Reading the interface between a nanobody and a RelE/StbE toxin

The target is a bacterial addiction module toxin of the RelE/StbE family: MDKVTKALKALNEYERKVAKLILEKIIRKDFSNLDIKKLKSREDIFRIRKGKIRIIYRIDKKGEVFILTIERRSDKTYKGL

The starting binder is a nanobody (VHH): QVQLVQSGGGLVQAGGSLRLSCAASVRIPDYFYMGWYRQAPGKQRELVADILPLPYPKYADSGKGRFTISRDNAKNTVYLQMNRLKPEDTAVYYCHARSLTRGSKEAWGQGTQVTVSS

Structure prediction before any mutation:
């Protein structure tokens, strides 16, 4: 099972639908209306946030998108403990 | 390594139909990009249709309403049904598959000639 499939299965149904729509957009090189930021450590790696979902992707020299991680943000307990 | 074998091209009169097939040598992972491209003589290769694991295919304007991309996971095969063919659809058609996570996992079919006579 590839890592994208595994990561999507870890999301709830609503979050999975949202993540899939975002993936579809960026794979087809449509970056409109997305909360995108470049990661400081790499010039070719970007992060998308949508609600509790975080998607990290890379763009190669040909402009092709590769999905690095899909994760559900959770508040760390250190903040409240 | 994924290898893609194409079939189903040929010569057809305008208004006719063809169904292109692209069979993979191994099971294609669920989250793989699959697409059909074409290249006419003297032109750049262009996207015709693509499909993601979700049932939301996308079509280029040139084939919209006439072409349908579909995927049969049991047969490891992607199809392009082409209806109401026009002479301007004449080209070599290529299927394409690539990993959404690894840049080195990419494959192209060998190409199949589609010729539409007036």
């Amino acid at each position: 099972m590839d890592k994208v499939t595994k990561a999507l299965k870890a999301l709830n149904e609503y979050e999975r639908k949202v993540a899939k729509l975002i993936l579809e957009k960026i794979i087809r090189k449509d970056f409109s209306n997305l909360d995108i930021k470049k990661l400081k450590s790499r010039e070719d790696i970007f992060r998308i946030r949508k609600g509790k979902i975080r998607i990290i992707y890379r763009i190669d020299k040909k402009g092709e998108v590769f999905i690095l991680t899909i994760e559900r943000r959770s508040d760390k307990t250190y903040k409240g403990l | 390594q994924v290898q893609l074998v194409q079939s189903g091209g040929g010569l057809v009169q305008a208004g006719g139909s063809l169904r292109l097939s692209c069979a993979a040598s191994v099971r294609i992972p669920d989250y793989f990009y699959m697409g059909w491209y074409r290249q006419a003589p003297g032109k750049q290769r262009e996207l015709v249709a693509d499909i993601l694991p979700l049932p939301y295919p996308k079509y280029a304007d040139s084939g919209k309403g006439r072409f349908t991309i579909s995927r049969d996971n049991a047969k490891n095969t992607v199809y392009l049904q082409m209806n109401r063919l026009k002479p301007e659809d004449t080209a070599v058609y290529y299927c394409h598959a690539r990993s959404l996570t690894r840049g080195s996992k990419e494959a192209w079919g060998q190409g199949t000639q589609v010729t539409v006579s007036s």

The target site combines helical residues, including Val4, Leu8, Lys20, Glu24, Ile27 and Arg28, with a strand running from Glu64 to Leu68. Numbering is sequential along each chain rather than by an antibody scheme. All structures and binding effects here are computed predictions, not experimental findings.

Each candidate mutates the template, the best binder so far. Mutations are always in the binder, and their contact partners are always in the target.

Q: In the binder, Leu52 rests against Glu24, Ile27 and Arg28, while Arg98 forms a salt bridge with Glu64 and hydrogen-bonds to the Val65 backbone. Arg102 and Gly103 graze Phe66, the latter also target Arg58. Before L52I/R98S/R102L/G103A goes on the order sheet, is it predicted to hurt binding?

A: Yes, badly, and no reliable pose emerges. Serine cannot keep the salt bridge, a plausible cost, but the four mutations share the blame.

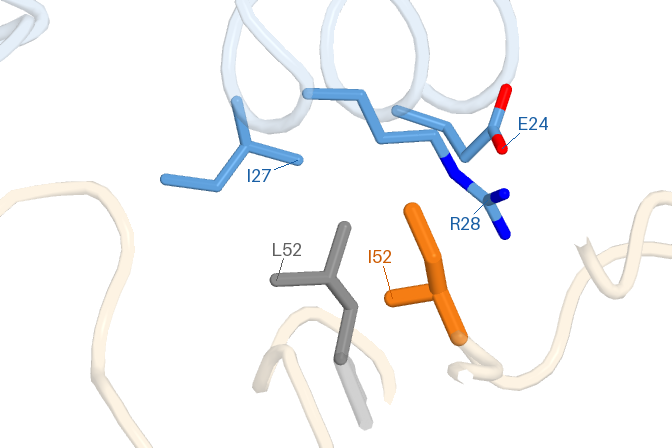
L52I beside target Glu24, Ile27 and Arg28, with the old side chain gray, the new one orange and the target blue. Here and below, any dashes link polar atoms that lie close in one sampled model; some don't hold up in repeat predictions, and the text doesn't count them.

Q: Binder Ser99 brushes Phe66, and Leu100 leans on Ile27 while pairing its backbone with Ile67. Is S99R/L100V a predicted upgrade or downgrade?

A: A downgrade, with an uncertain pose. Valine may be too short for the hydrophobic contact, or arginine too bulky next door.

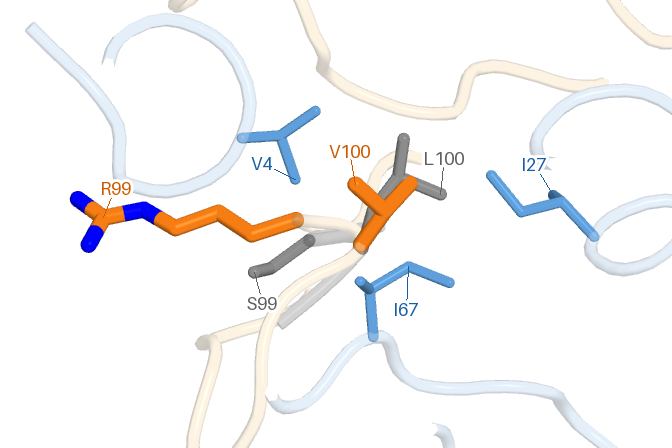
L100V and S99R with target Val4, Ile27 and Ile67.

Q: Binder Leu54 lies against Lys20 and Thr101 against Lys3; Arg98 holds Glu64, and Arg102 skims Phe66. Does L54A/R98K/T101D/R102Y make a weaker binder in the model?

A: Yes, much weaker, with no dependable placement. Lysine keeps the charge at 98 but not arginine's hydrogen-bonding geometry, one of several possible causes.

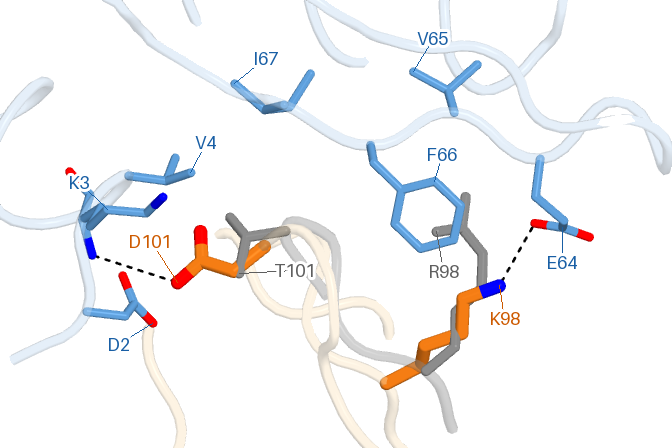
T101D and R98K near target Lys3 and Glu64 to Ile67.

Q: Binder Pro29 just reaches Asp2, Arg98 and Leu100 bond to the target strand, and Gly103 sits at its fringe. Is predicted binding diminished in P29Y/R98F/L100I/G103I?

A: Yes, greatly, and the pose is unresolved. Losing the charge opposite Glu64 may matter, as may the added bulk at 29 and 103.

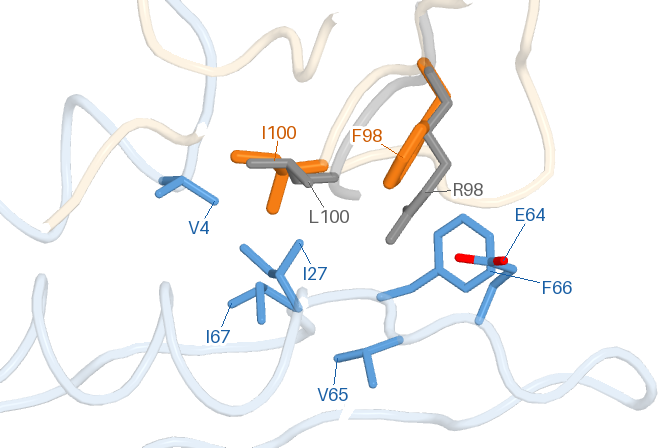
L100I and R98F laid onto the template's pose, near target Ile27, Glu64 and Ile67.

Q: Binder Tyr31 covers Val4, Thr5 and Leu8 and hydrogen-bonds to Lys20. Leu52, Leu54 and Tyr56 line the helix from Lys20 to Arg28. Is Y31R/L52V/L54Y/Y56L tolerated without loss of predicted affinity?

A: No, much is lost, along with any trustworthy pose. Arginine seems ill suited to a partly hydrophobic patch beside a lysine, though it is not tested alone.

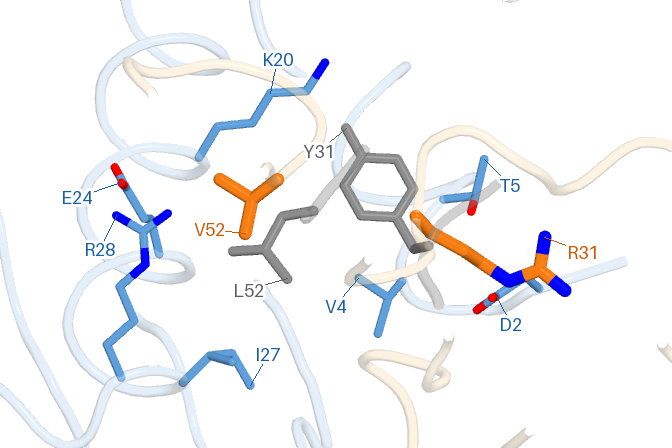
Y31R and L52V with target Val4, Lys20, Glu24 and Ile27.

Q: Binder Thr101 touches Lys3. Does T101F hurt modelled binding?

A: Yes, severely, and the binder finds no convincing position. This single mutation suggests there is little room for a ring beside the backbone pairing at 100.

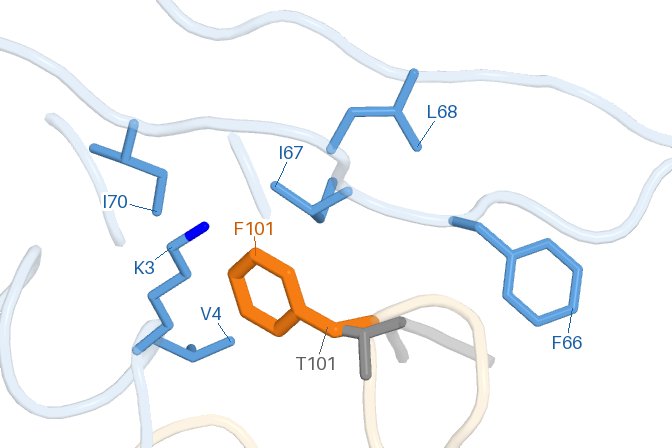
T101F near target Lys3, Val4, Phe66 and Ile67.

Q: Binder Asp50 forms a salt bridge with Arg28. Before we order D50M, is binding expected to suffer?

A: Yes, it suffers, and the pose becomes doubtful. Neutral methionine cannot pair with arginine's charge, which probably matters in this template.

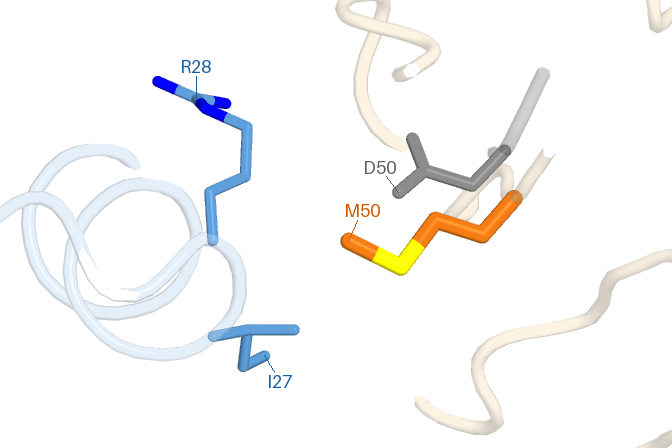
D50M beside target Ile27 and Arg28.

Q: Return to binder Thr101, against Lys3. For predicted binding, is T101Y an upgrade or a downgrade?

A: A steep downgrade, again without a settled pose. Adding a hydroxyl does not rescue the ring, which points to size as the problem.

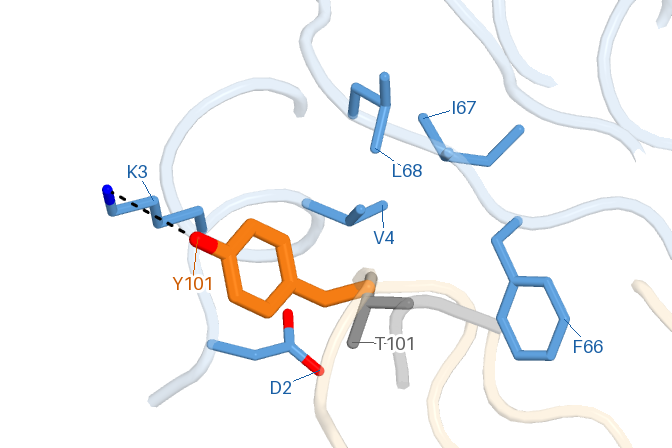
T101Y near target Lys3, Val4, Phe66 and Ile67.

Q: Binder Leu52 meets Glu24, Ile27 and Arg28, and Leu54 meets Lys20. Does L52A/L54K weaken predicted binding?

A: Yes, sharply, leaving no credible pose. Alanine would give up hydrophobic surface and lysine would face a like charge; either could be responsible.

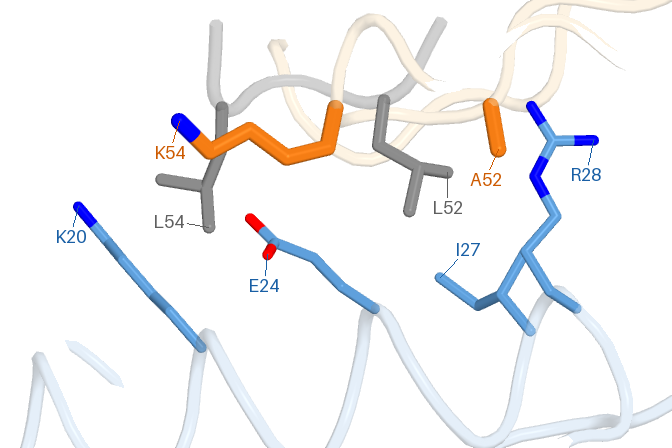
L52A and L54K with target Lys20, Glu24, Ile27 and Arg28.

Q: Take binder Leu54 alone, resting on Lys20. Is computed binding diminished in L54N?

A: No, it is enhanced, and this candidate becomes the template. Asn54 only grazes Lys20, so the contacts do not explain the gain. A small polar group may simply suit these charged surroundings.

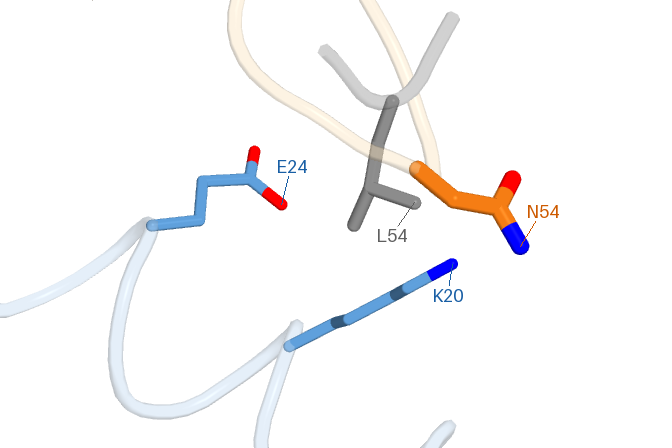
L54N beside target Lys20 and Glu24.

Q: Binder Pro57 brushes Arg28 and Lys58 lies against it. Leu100 contacts Ile27 and the Ile67 backbone, and Arg102 skims Phe66. Is P57I/K58R/L100I/R102Y tolerated without loss of predicted affinity?

A: Yes, it even improves, and all four mutations enter the template. Ile100 nestles among Val4, Ile27 and Ile67, keeping its backbone bond. Tyr102 lies across target Arg58, Phe66 and Leu68 and adds a backbone bond to Ile67. Binder Arg58 forms a salt bridge with Glu64, while Ile57 makes no lasting contact.

Elsewhere, binder Tyr56 settles against Arg28, but Asp50 loses its salt bridge, and Leu52 and Arg98 lose close packing with Glu24 and Glu64 respectively. A firmer grip on the strand probably outweighs these losses, though no mutation is isolated. L100I and R102Y both appeared in losing candidates, so context matters.

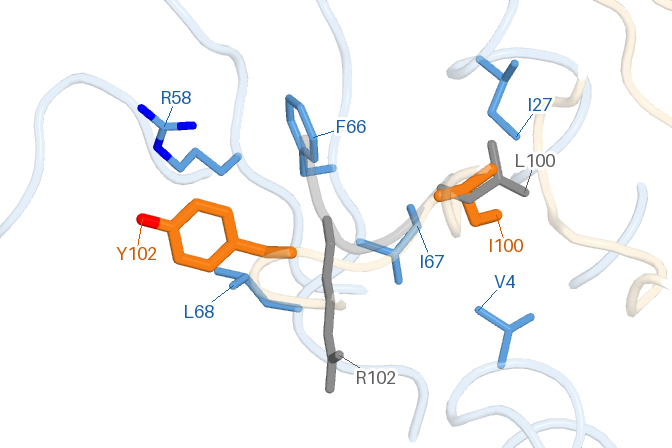
L100I and R102Y with target Val4, Ile27, Arg58 and Phe66 to Leu68.

Q: Binder Ser104 has no stable contact with the target. Does S104P hurt predicted binding?

A: Yes, it does. Proline makes no lasting contact either, so any explanation is indirect: it may constrain CDR3 unfavorably.

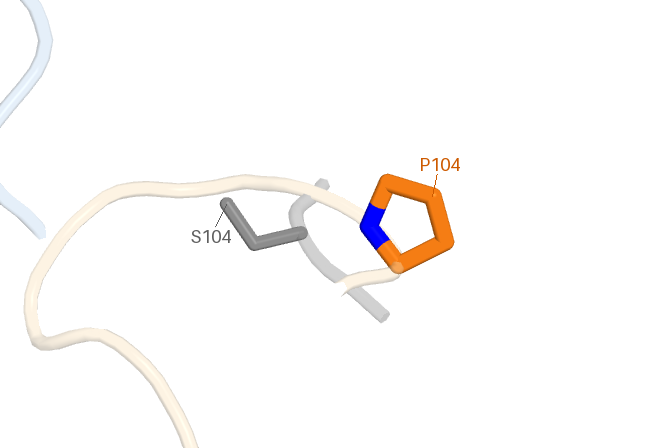
S104P, with the old binder laid onto the new pose and no target residue close enough to draw.

Q: Binder Glu106 also lacks a steady partner. Before E106H goes on the order sheet, does the model say it hurts binding?

A: Yes, binding suffers. His106 stays clear of the target, but binder Arg98 loses its salt bridge with Glu64 while Tyr31 gains contact with Leu23. Glu106 may help position Arg98.

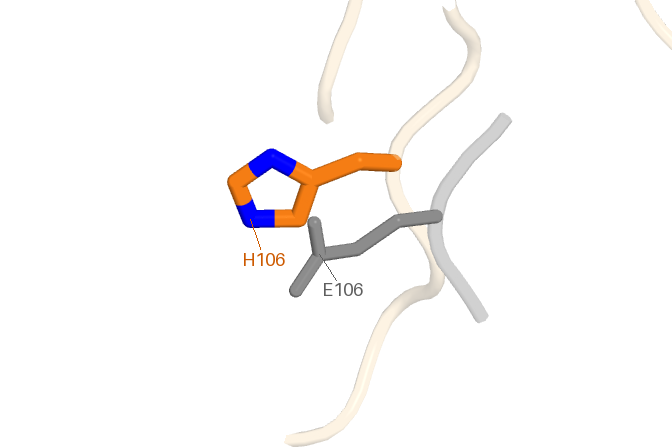
E106H, with no target residue close enough to draw.

Q: Binder Pro29 now rests on Asp2, which Phe32 grazes. Thr101 meets Lys3, and Tyr102 covers the strand. Is P29F/F32M/T101I/Y102N an upgrade or a downgrade in the prediction?

A: A large downgrade, with no reliable pose. Losing the ring at 102 and enlarging 101 are both plausible causes.

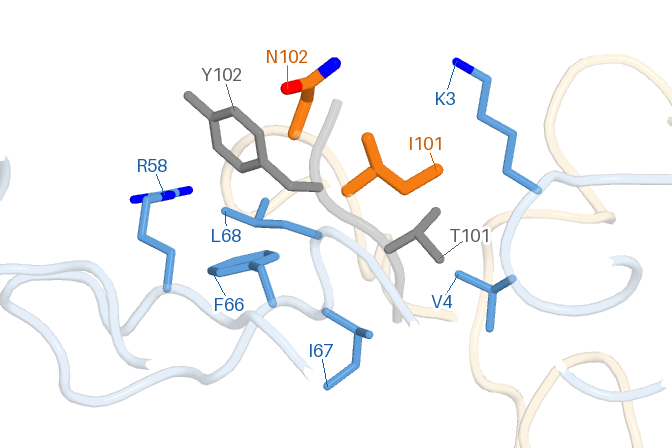
T101I and Y102N near target Lys3, Arg58, Phe66 and Leu68.

Q: Binder Pro29 and, lightly, Asp30 touch Asp2. Tyr31 contacts Val4 and Leu8, and Tyr56 contacts Ile27 and Arg28. Is P29A/D30R/Y31R/Y56R predicted to be a weaker binder?

A: Yes, far weaker, and its placement is uncertain. Three new arginines may be repelled by a site bearing Lys20 and Arg28, and two rings are gone.

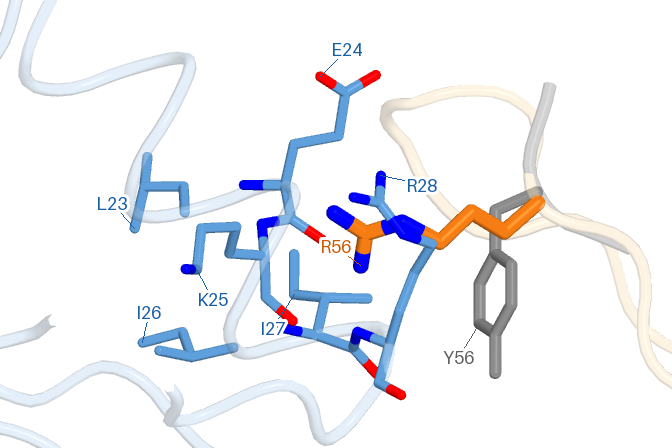
Y56R laid onto the template's pose, along target Leu23 to Arg28.

Q: Binder Asp30 skirts Asp2, and Tyr31 sits on Val4 and Leu8. Is modelled binding diminished in D30V/Y31S?

A: Yes, heavily, with no clear pose. Serine probably leaves the hydrophobic patch uncovered, though the lost charge at 30 could contribute.

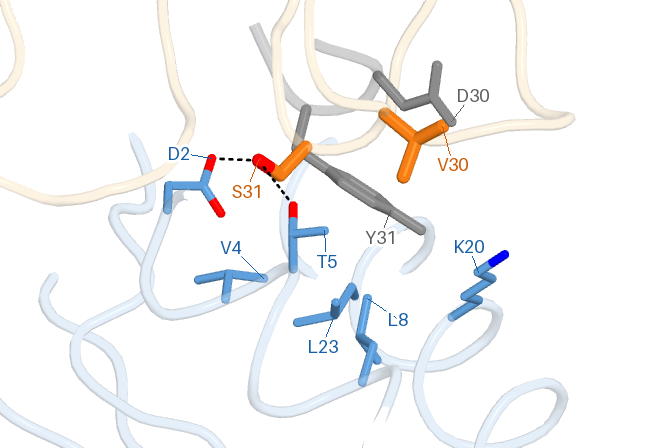
Y31S and D30V near target Asp2, Val4, Leu8 and Lys20.

Q: Binder Pro29 and Phe32 border Asp2, binder Arg58 pairs with Glu64, and Ile100 fits among Val4, Ile27 and Ile67. Is P29A/F32L/R58T/I100V tolerated without loss of expected affinity?

A: No, the loss is large and the pose unreliable. Removing a salt bridge and shortening a hydrophobic anchor could each be costly.

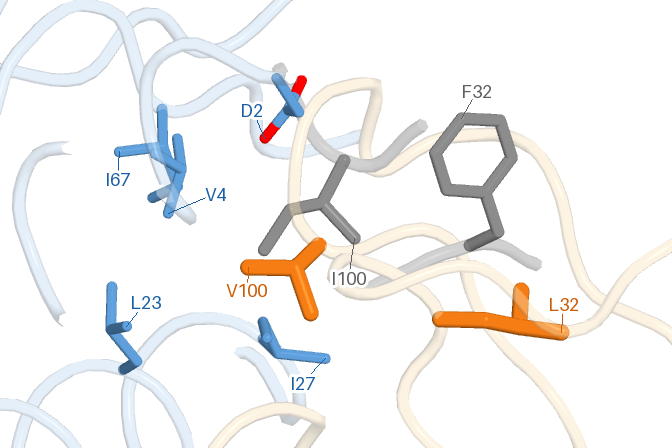
I100V and F32L with target Asp2, Val4, Ile27 and Ile67.

Q: Binder Tyr33 lightly contacts Ile27 and Glu64, while Tyr56 leans on Ile27 and Arg28. Does Y33W/Y56K hurt computed binding?

A: Yes, considerably, and no convincing pose remains. Lysine may repel Arg28, or tryptophan may crowd the interface.

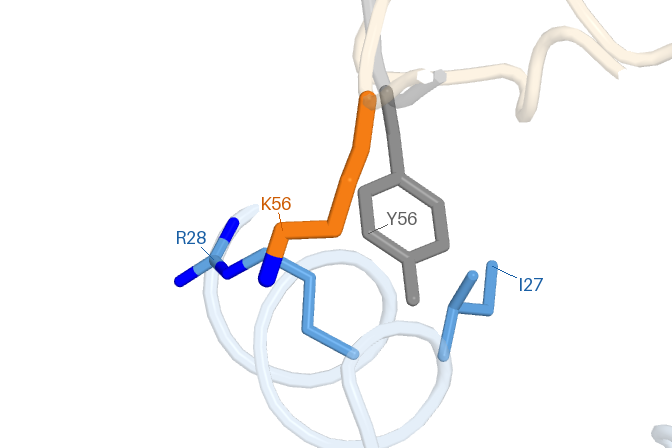
Y56K laid onto the template's pose, beside target Ile27 and Arg28.

Q: Binder Tyr31 lies on Val4 and Leu8, and Thr101 on Lys3. Before we order Y31F/T101G, is it predicted to hurt binding?

A: No, it helps greatly and becomes the template. Phe31 sits among Leu8, Lys20, Leu23 and Glu24, while Gly101 just skims Val4, Phe66 and Ile67. Binder Asp30 gains a salt bridge with Lys20, and Ser99 touches and hydrogen-bonds to Asp2 as Pro29 lets go of it. Dropping the hydroxyl may let the ring settle between the helices, and glycine may relieve crowding, but their shares cannot be separated.

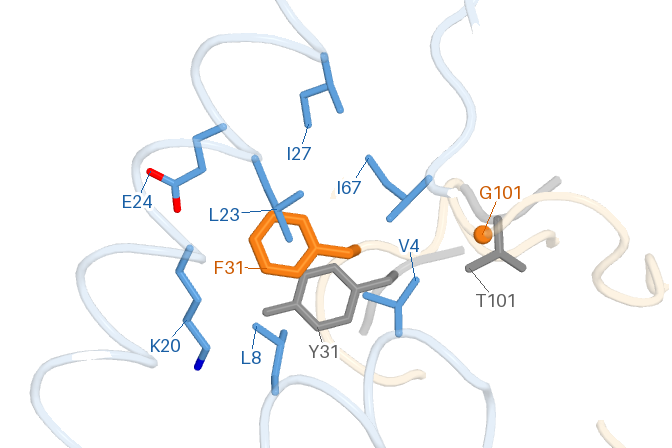
Y31F and T101G with target Val4, Leu8, Lys20, Leu23, Glu24 and Ile67.

That candidate is the best overall, with a confidently modelled interface and predicted binding far better than at the start. It carries Y31F/L54N/P57I/K58R/L100I/T101G/R102Y: QVQLVQSGGGLVQAGGSLRLSCAASVRIPDFFYMGWYRQAPGKQRELVADILPNPYIRYADSGKGRFTISRDNAKNTVYLQMNRLKPEDTAVYYCHARSIGYGSKEAWGQGTQVTVSS

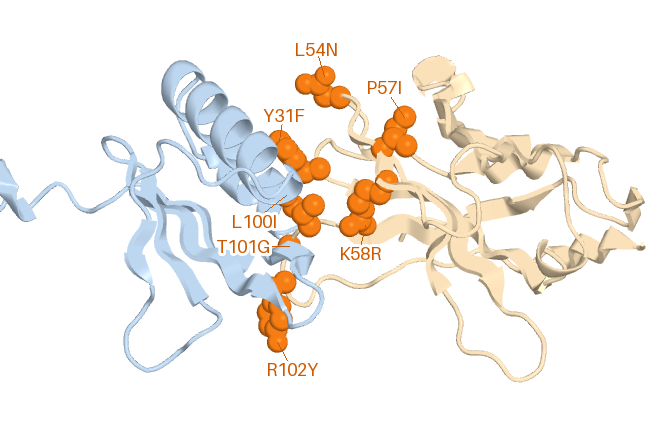
The final complex, with the target pale blue, the binder pale orange and side chains that differ from the start as orange spheres.

What does this target want? The predictions favor a binder whose CDR3 pairs its backbone with target Ile67 through positions 100 and 102. Isoleucine at 100 fills the hydrophobic patch of Val4, Leu23, Ile27 and Ile67, and tyrosine at 102 covers Phe66 and Leu68. Between them, 101 appears best kept small. Along the helices, the favored binder residues are a hydrophobic ring at 31, leucine at 52 against Ile27 and tyrosine at 56 against Arg28.

Around this core, the predictions favor matched polar partners: binder Arg58 and Arg98 for Glu64, Asp30 for Lys20, Ser99 for Asp2, and Asn54, which in the final model hydrogen-bonds to Glu24.

They most clearly disfavor rings at 101, along with proline at 104 and histidine at 106, even though those two make no steady target contact. On weaker evidence from combined mutations, they also argue against valine at 100, replacing Arg98, and adding positive charge near target Lys20 or Arg28.